# Covering a sheet edge on a bacterial glyoxalase-family enzyme

Exposed β-strands pose a mixed chemical problem: a binder must cover nonpolar side chains while accommodating polar groups that would otherwise bond to water. Here the strands and their neighboring loops belong to a bacterial enzyme of the catechol 2,3-dioxygenase-like lactoylglutathione lyase family. All structures and binding effects below are model predictions, not experimental findings.

Target: MDYRLQVVTLSVGDVDRAAAFYIRRAGFTLDVDYHPAPGFRVVQLTPPGSSCSVQIGVGLTDAAPGSARATYLAVTDIEAAHRELTERGVEISAIRHKSPIDDWKGDWRPGTDPERRDYASLADFADPDGNAWAIQEIGFRPSQAAGGAEPHHTEPREGMTR

Starting minibinder: GVIELDFESMSEALLEFLKSKGASEEVISAFKKLVEELKAMKDLTDEEYGAAFYEFIKKNGFKPLETFNHVVQYLK

The 76-residue binder meets the target mainly through its N-terminal loop and its third and fourth helices. Each variant is built on the running best and compared with it.

## Helix 4 and the sheet face

The first variant has tyrosine in place of Phe68, histidine in place of Asn69 and methionine in place of Lys76. On the target, Phe68 rests against Val32, Tyr34 and Val42, Asn69 hydrogen-bonds to Gln55, and Lys76 grazes Gln44. In the computational screen, the combination is predicted to weaken binding. Tyr68 adds a hydrogen bond to the target's Gln44 and His69 keeps the bond to Gln55, but Met76 makes no lasting contact and binder Leu5 leaves the target's Val32. The new bond may not repay the disturbed packing.

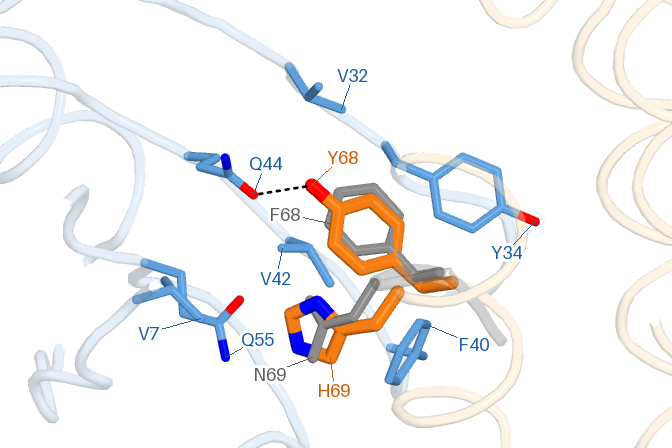
Tyrosine in place of Phe68 and histidine in place of Asn69 near the target's Val32, Tyr34, Gln44 and Gln55, with old side chains gray, new ones orange and target residues blue. In every panel, a dashed line is a polar contact in that particular model; the text follows the consensus of the predictions, so the two can differ.

Next comes methionine in place of Leu65, which lies against the target's Phe40 and Leu60. One would expect this variant to bind far more weakly than the running best. Methionine keeps both partners and reaches Val42, so the contacts do not explain the loss. Ordering a more flexible chain may be costly.

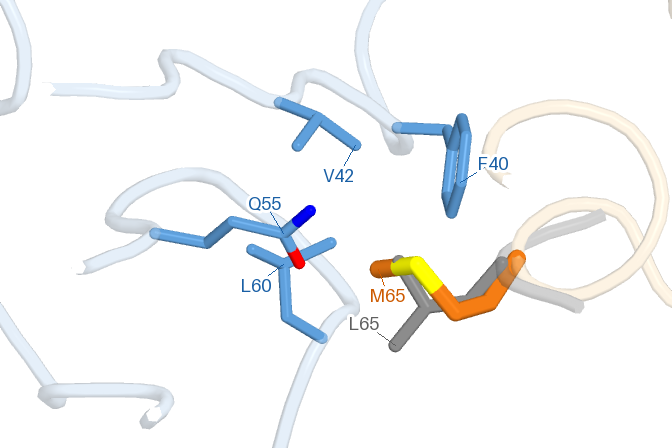
Methionine in place of Leu65, beside the target's Phe40, Val42 and Leu60.

## The N-terminal loop and the helical contacts

Proline in place of Val2 alters a loop residue that only brushes the target's Leu30 and Asp31. Given this substitution, predicted binding rises, and the variant becomes the running best. Proline touches just as lightly, but binder Gly1 gains a backbone hydrogen bond to Asp31. The ring plausibly steadies the loop beside the target strand.

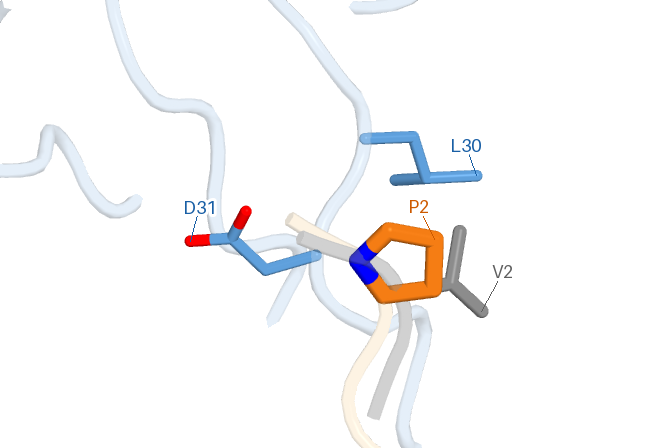
Proline in place of Val2, beside the target's Leu30 and Asp31.

The next variant has phenylalanine in place of Gly1, alanine in place of Gly50, aspartate in place of Tyr54 and arginine in place of Leu65. On the target, Gly1 bonds to Asp31, Gly50 skims Tyr34 and Pro36, Tyr54 covers Pro36, Ala37 and Phe40, and Leu65 meets Phe40 and Leu60. Should these substitutions be made, recognition is predicted to deteriorate sharply. No reliable binding arrangement emerges. Placing charges against nonpolar target surface is a likely cause, though none is tested alone.

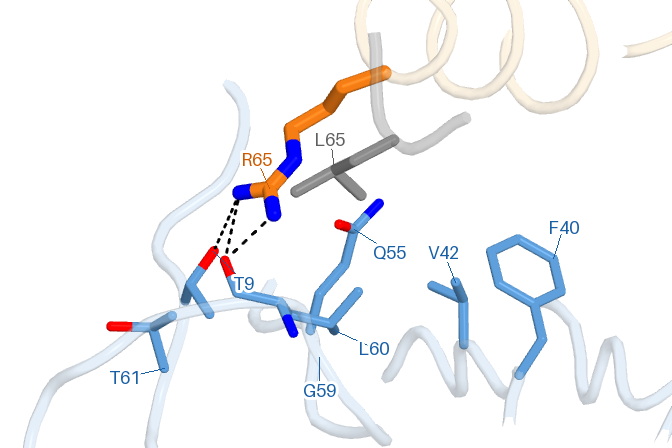
Arginine in place of Leu65, near the target's Phe40, Val42 and Leu60.

Tryptophan in place of Phe68 enlarges the ring over the target's Val32, Tyr34 and Val42. The screen predicts much weaker binding. Tryptophan retains these partners and adds Phe40, but binder Asn69 loses its bond to the target's Gln55. The extra bulk may shift helix 4.

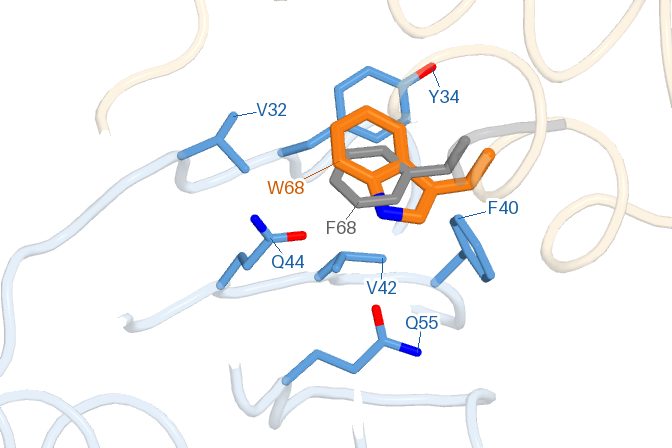
Tryptophan in place of Phe68, among the target's Val32, Tyr34, Phe40 and Val42.

Glutamate in place of Asp46 lengthens a helix 3 residue with no persistent target contact. One would expect this variant to bind about as tightly as the running best. Glutamate also stays clear of the target and preserves the charge, which probably explains the result. Asp46 is kept.

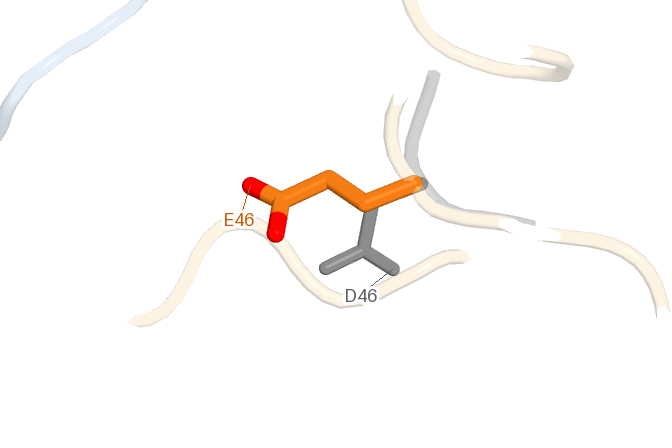
Glutamate in place of Asp46, with no target residue near enough to draw.

Another variant has alanine in place of Gly1, glutamine in place of Pro2, glutamate in place of Leu5 and alanine in place of Tyr54. The first two old residues adjoin the target's Asp31, Leu5 contacts its Val32 and Tyr34, and Tyr54 covers its Pro36, Ala37 and Phe40. Given these changes, modelled binding drops steeply. The binder's placement becomes uncertain, perhaps because two separate patches lose their nonpolar cover.

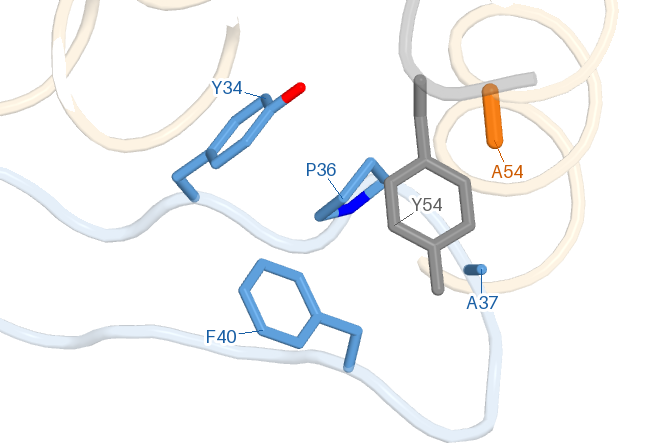
Alanine in place of Tyr54, opposite the target's Pro36, Ala37 and Phe40.

Histidine in place of Pro2 comes with glycine in place of Phe68 and histidine in place of Lys76. Pro2 lightly touches the target's Leu30 and Asp31, Phe68 sits on its Val32, Tyr34 and Val42, and Lys76 grazes its Gln44 and Ser53. Should all three be made, recognition is expected to deteriorate greatly. No dependable complex is predicted. Glycine is a natural suspect, since it removes the ring and tends to loosen helices.

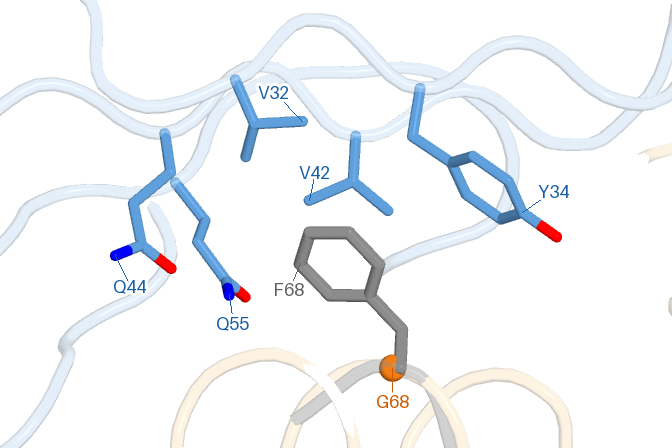
Glycine in place of Phe68, overlaid on the earlier pose near the target's Val32, Tyr34 and Val42.

The following variant has tyrosine in place of Ala51, glutamate in place of Asn69 and proline in place of Val72. Ala51 and Val72 just reach the target's Pro36 and Gln44 respectively, while Asn69 bonds to its Gln55. The screen predicts a large loss of binding, with no trustworthy placement. Proline lacks the backbone NH that a helix needs and may distort helix 4, although the other changes could contribute.

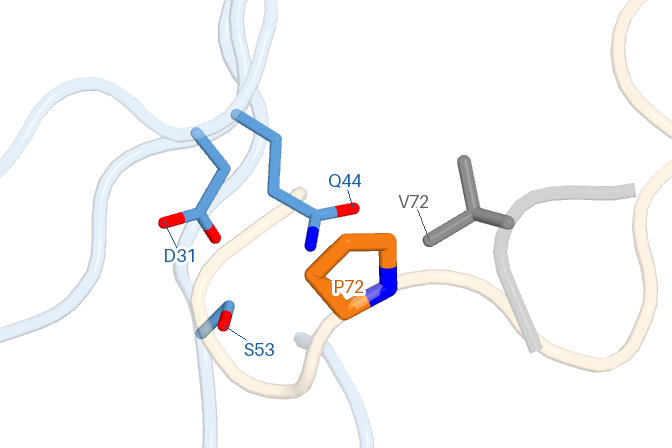
Proline in place of Val72, overlaid on the earlier pose near the target's Asp31, Gln44 and Ser53.

Serine in place of Phe68, leucine in place of Asn69 and isoleucine in place of Gln73 all fall on helix 4. The old ring covers the target's Val32, Tyr34 and Val42, and the amides bond to its Gln55 and Gln6. One would expect far weaker binding than with the running best. The docking is unresolved. Together these changes probably mismatch the surface, setting a polar group against nonpolar residues and hydrocarbons against amides.

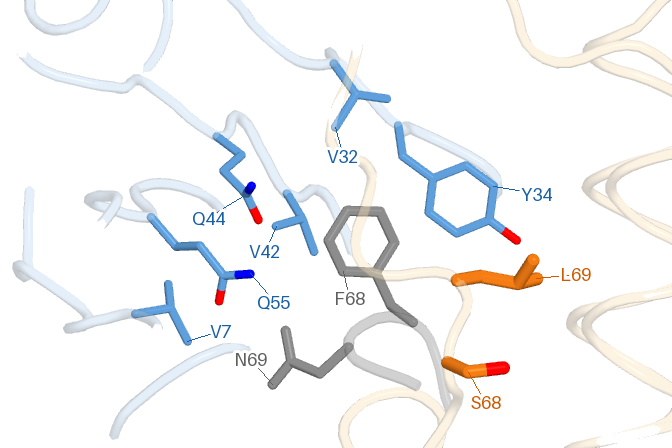
Serine in place of Phe68 and leucine in place of Asn69, overlaid on the earlier pose near the target's Val32, Tyr34, Val42 and Gln55.

The next has tyrosine in place of both Gly1 and Ala51, histidine in place of Ile3 and methionine in place of Tyr54. Gly1 and Ile3 make backbone hydrogen bonds with the target's Asp31, Ala51 brushes its Pro36, and Tyr54 spans its Pro36, Ala37 and Phe40. Given this set, computed binding falls a long way. No convincing arrangement is found, so the cause is unclear, but a ring at binder position 51 evidently does not rescue the combination.

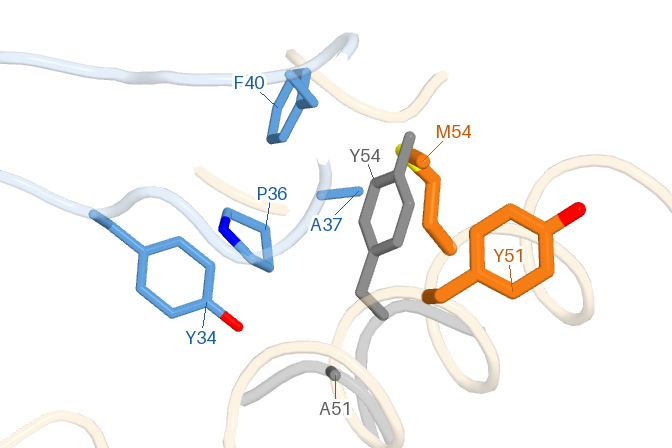
Methionine in place of Tyr54 and tyrosine in place of Ala51, near the target's Tyr34, Pro36, Ala37 and Phe40.

## Around the target's Asp31, Tyr34 and Pro36

Serine in place of Gly1 joins lysine in place of Glu47 and aspartate in place of Gly50. Gly1 bonds to the target's Asp31, Glu47 has no stable partner there, and Gly50 skims its Tyr34 and Pro36. Should these be made, recognition is predicted to improve, and all three enter the running best. Ser1 only grazes Asp31 and Lys47 makes no steady contact, while Asp50 settles against Tyr34 and Pro36. Filling that space, or replacing a helical glycine, may help, though the changes are not separated here.

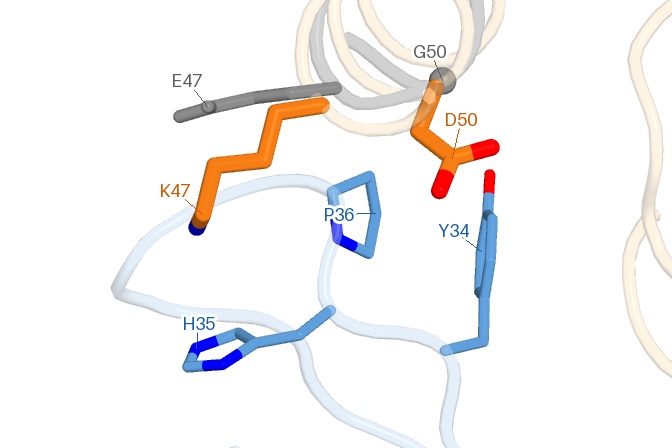
Aspartate in place of Gly50 and lysine in place of Glu47, with the target's Tyr34, His35 and Pro36.

Arginine in place of Lys76 changes the binder's last residue, which just reaches the target's Gln44. The screen predicts essentially unchanged binding, and lysine stays. Arginine does form a salt bridge with the target's Asp31, but an exposed ion pair at a mobile terminus may barely repay the water and freedom it gives up.

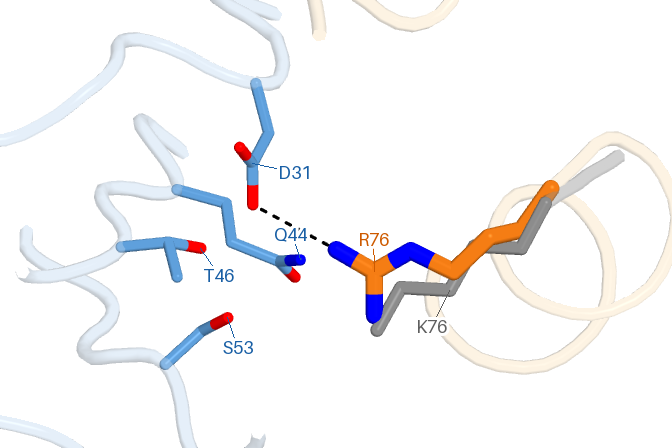
Arginine in place of Lys76, near the target's Asp31, Gln44 and Ser53.

A further variant has arginine in place of Pro2, phenylalanine in place of Leu5, alanine in place of Val27 and aspartate in place of Lys63. Pro2 brushes the target's Leu30 and Asp31, Leu5 lies on its Val32 and Tyr34, and the other two have no regular target contact. One would expect tighter binding, and this becomes the running best. Arg2 now rests against Leu30, and Phe5 keeps leucine's partners, while Ala27 and Asp63 remain off the interface. Fuller packing by the loop is a plausible reason, but no single substitution can claim the gain.

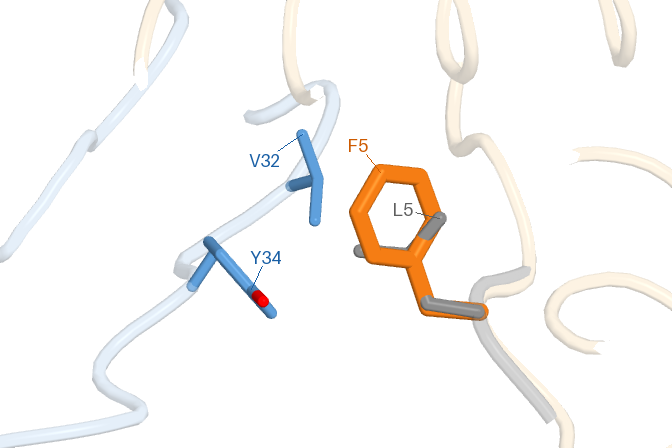
Phenylalanine in place of Leu5, against the target's Val32 and Tyr34.

Next are aspartate in place of Tyr54, isoleucine in place of Phe68 and arginine in place of Lys76. The two rings cover the target's Pro36, Ala37 and Phe40 and its Val32, Tyr34 and Val42, while Lys76 now has no steady partner. Given these substitutions, predicted binding drops heavily. New hydrogen bonds link Asp54, Arg76 and Asp50 to the target's Tyr34, Ser53 and His35 backbone, respectively. However, position 54 gives up Ala37 and Phe40, position 68 gives up Val32, binder Ile3 loses its bond to Asp31, and Phe5 leaves Tyr34. The new bonds, even with added packing by binder Leu65 and Val72, seem unable to offset these losses.

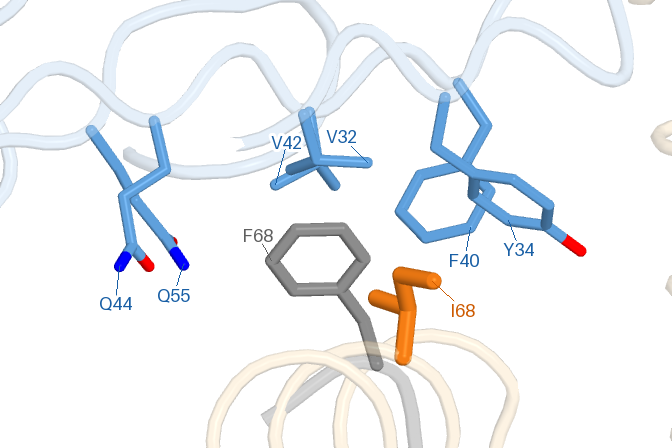
Isoleucine in place of Phe68, near the target's Val32, Tyr34 and Val42.

Histidine in place of Phe5 changes the ring lying on the target's Val32 and Tyr34. Should it be made, recognition is expected to deteriorate. His5 holds Val32, which binder Ile3 now also touches, but loses Tyr34. A smaller, more polar ring probably covers this patch less well.

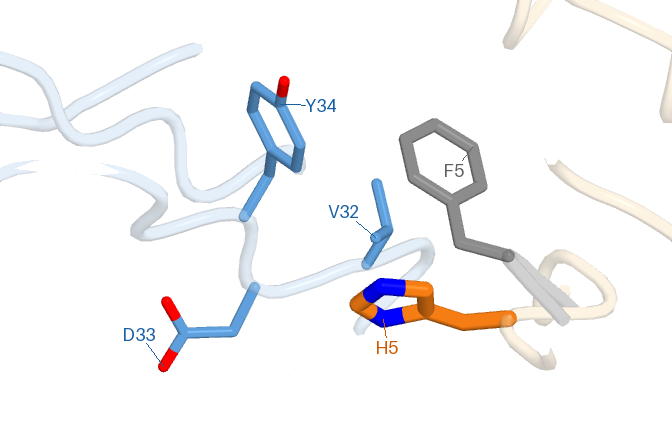
Histidine in place of Phe5, near the target's Val32, Asp33 and Tyr34.

Serine in place of Asp50 shortens the side chain against the target's Tyr34 and Pro36. The screen predicts weaker binding. Serine touches Pro36 but no longer Tyr34, suggesting that aspartate's reach matters, although its charge could also play a part.

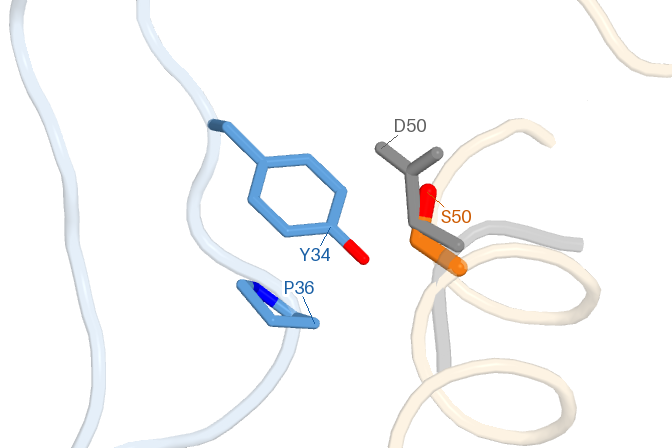
Serine in place of Asp50, beside the target's Tyr34 and Pro36.

## The interface as a whole

The best design overall carries Ser1, Arg2, Phe5, Ala27, Lys47, Asp50 and Asp63. It is predicted to bind far better than the starting design, with a confidently modelled interface.

Final minibinder: SRIEFDFESMSEALLEFLKSKGASEEAISAFKKLVEELKAMKDLTDKEYDAAFYEFIKKNGFDPLETFNHVVQYLK

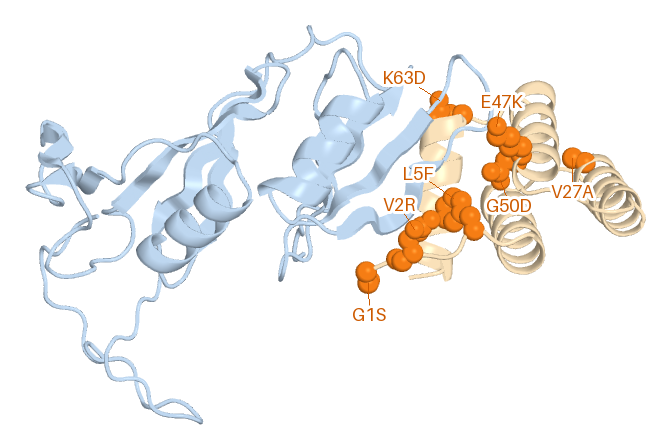
The final complex, with the target pale blue, the binder pale orange and side chains that differ from the start as orange spheres.

The predictions favor close cover of the target's Val32, Tyr34 and Val42. The binder supplies it with Phe68 and a nonpolar residue at position 5, where phenylalanine outperforms histidine. Asp50 reaches the target's Tyr34 and Pro36, while Tyr54, Pro64 and Leu65 gather around its Phe40. Every variant that changes Tyr54, Leu65 or Phe68 is predicted to bind worse, though only methionine at 65 and tryptophan at 68 are tested alone.

Around this core, the favored design has backbone hydrogen bonds from binder Ser1 and Ile3 to the target's Asp31, Arg2 against its Leu30, and the amides of Asn69 and Gln73 facing its Gln55 and Gln6. The predictions argue against extra bulk at binder position 68, and against combinations that strip the aromatic rings, put charges in place of the nonpolar anchors or bring glycine or proline into the middle of helix 4. An added hydrogen bond or salt bridge is not in itself a sign of better predicted binding.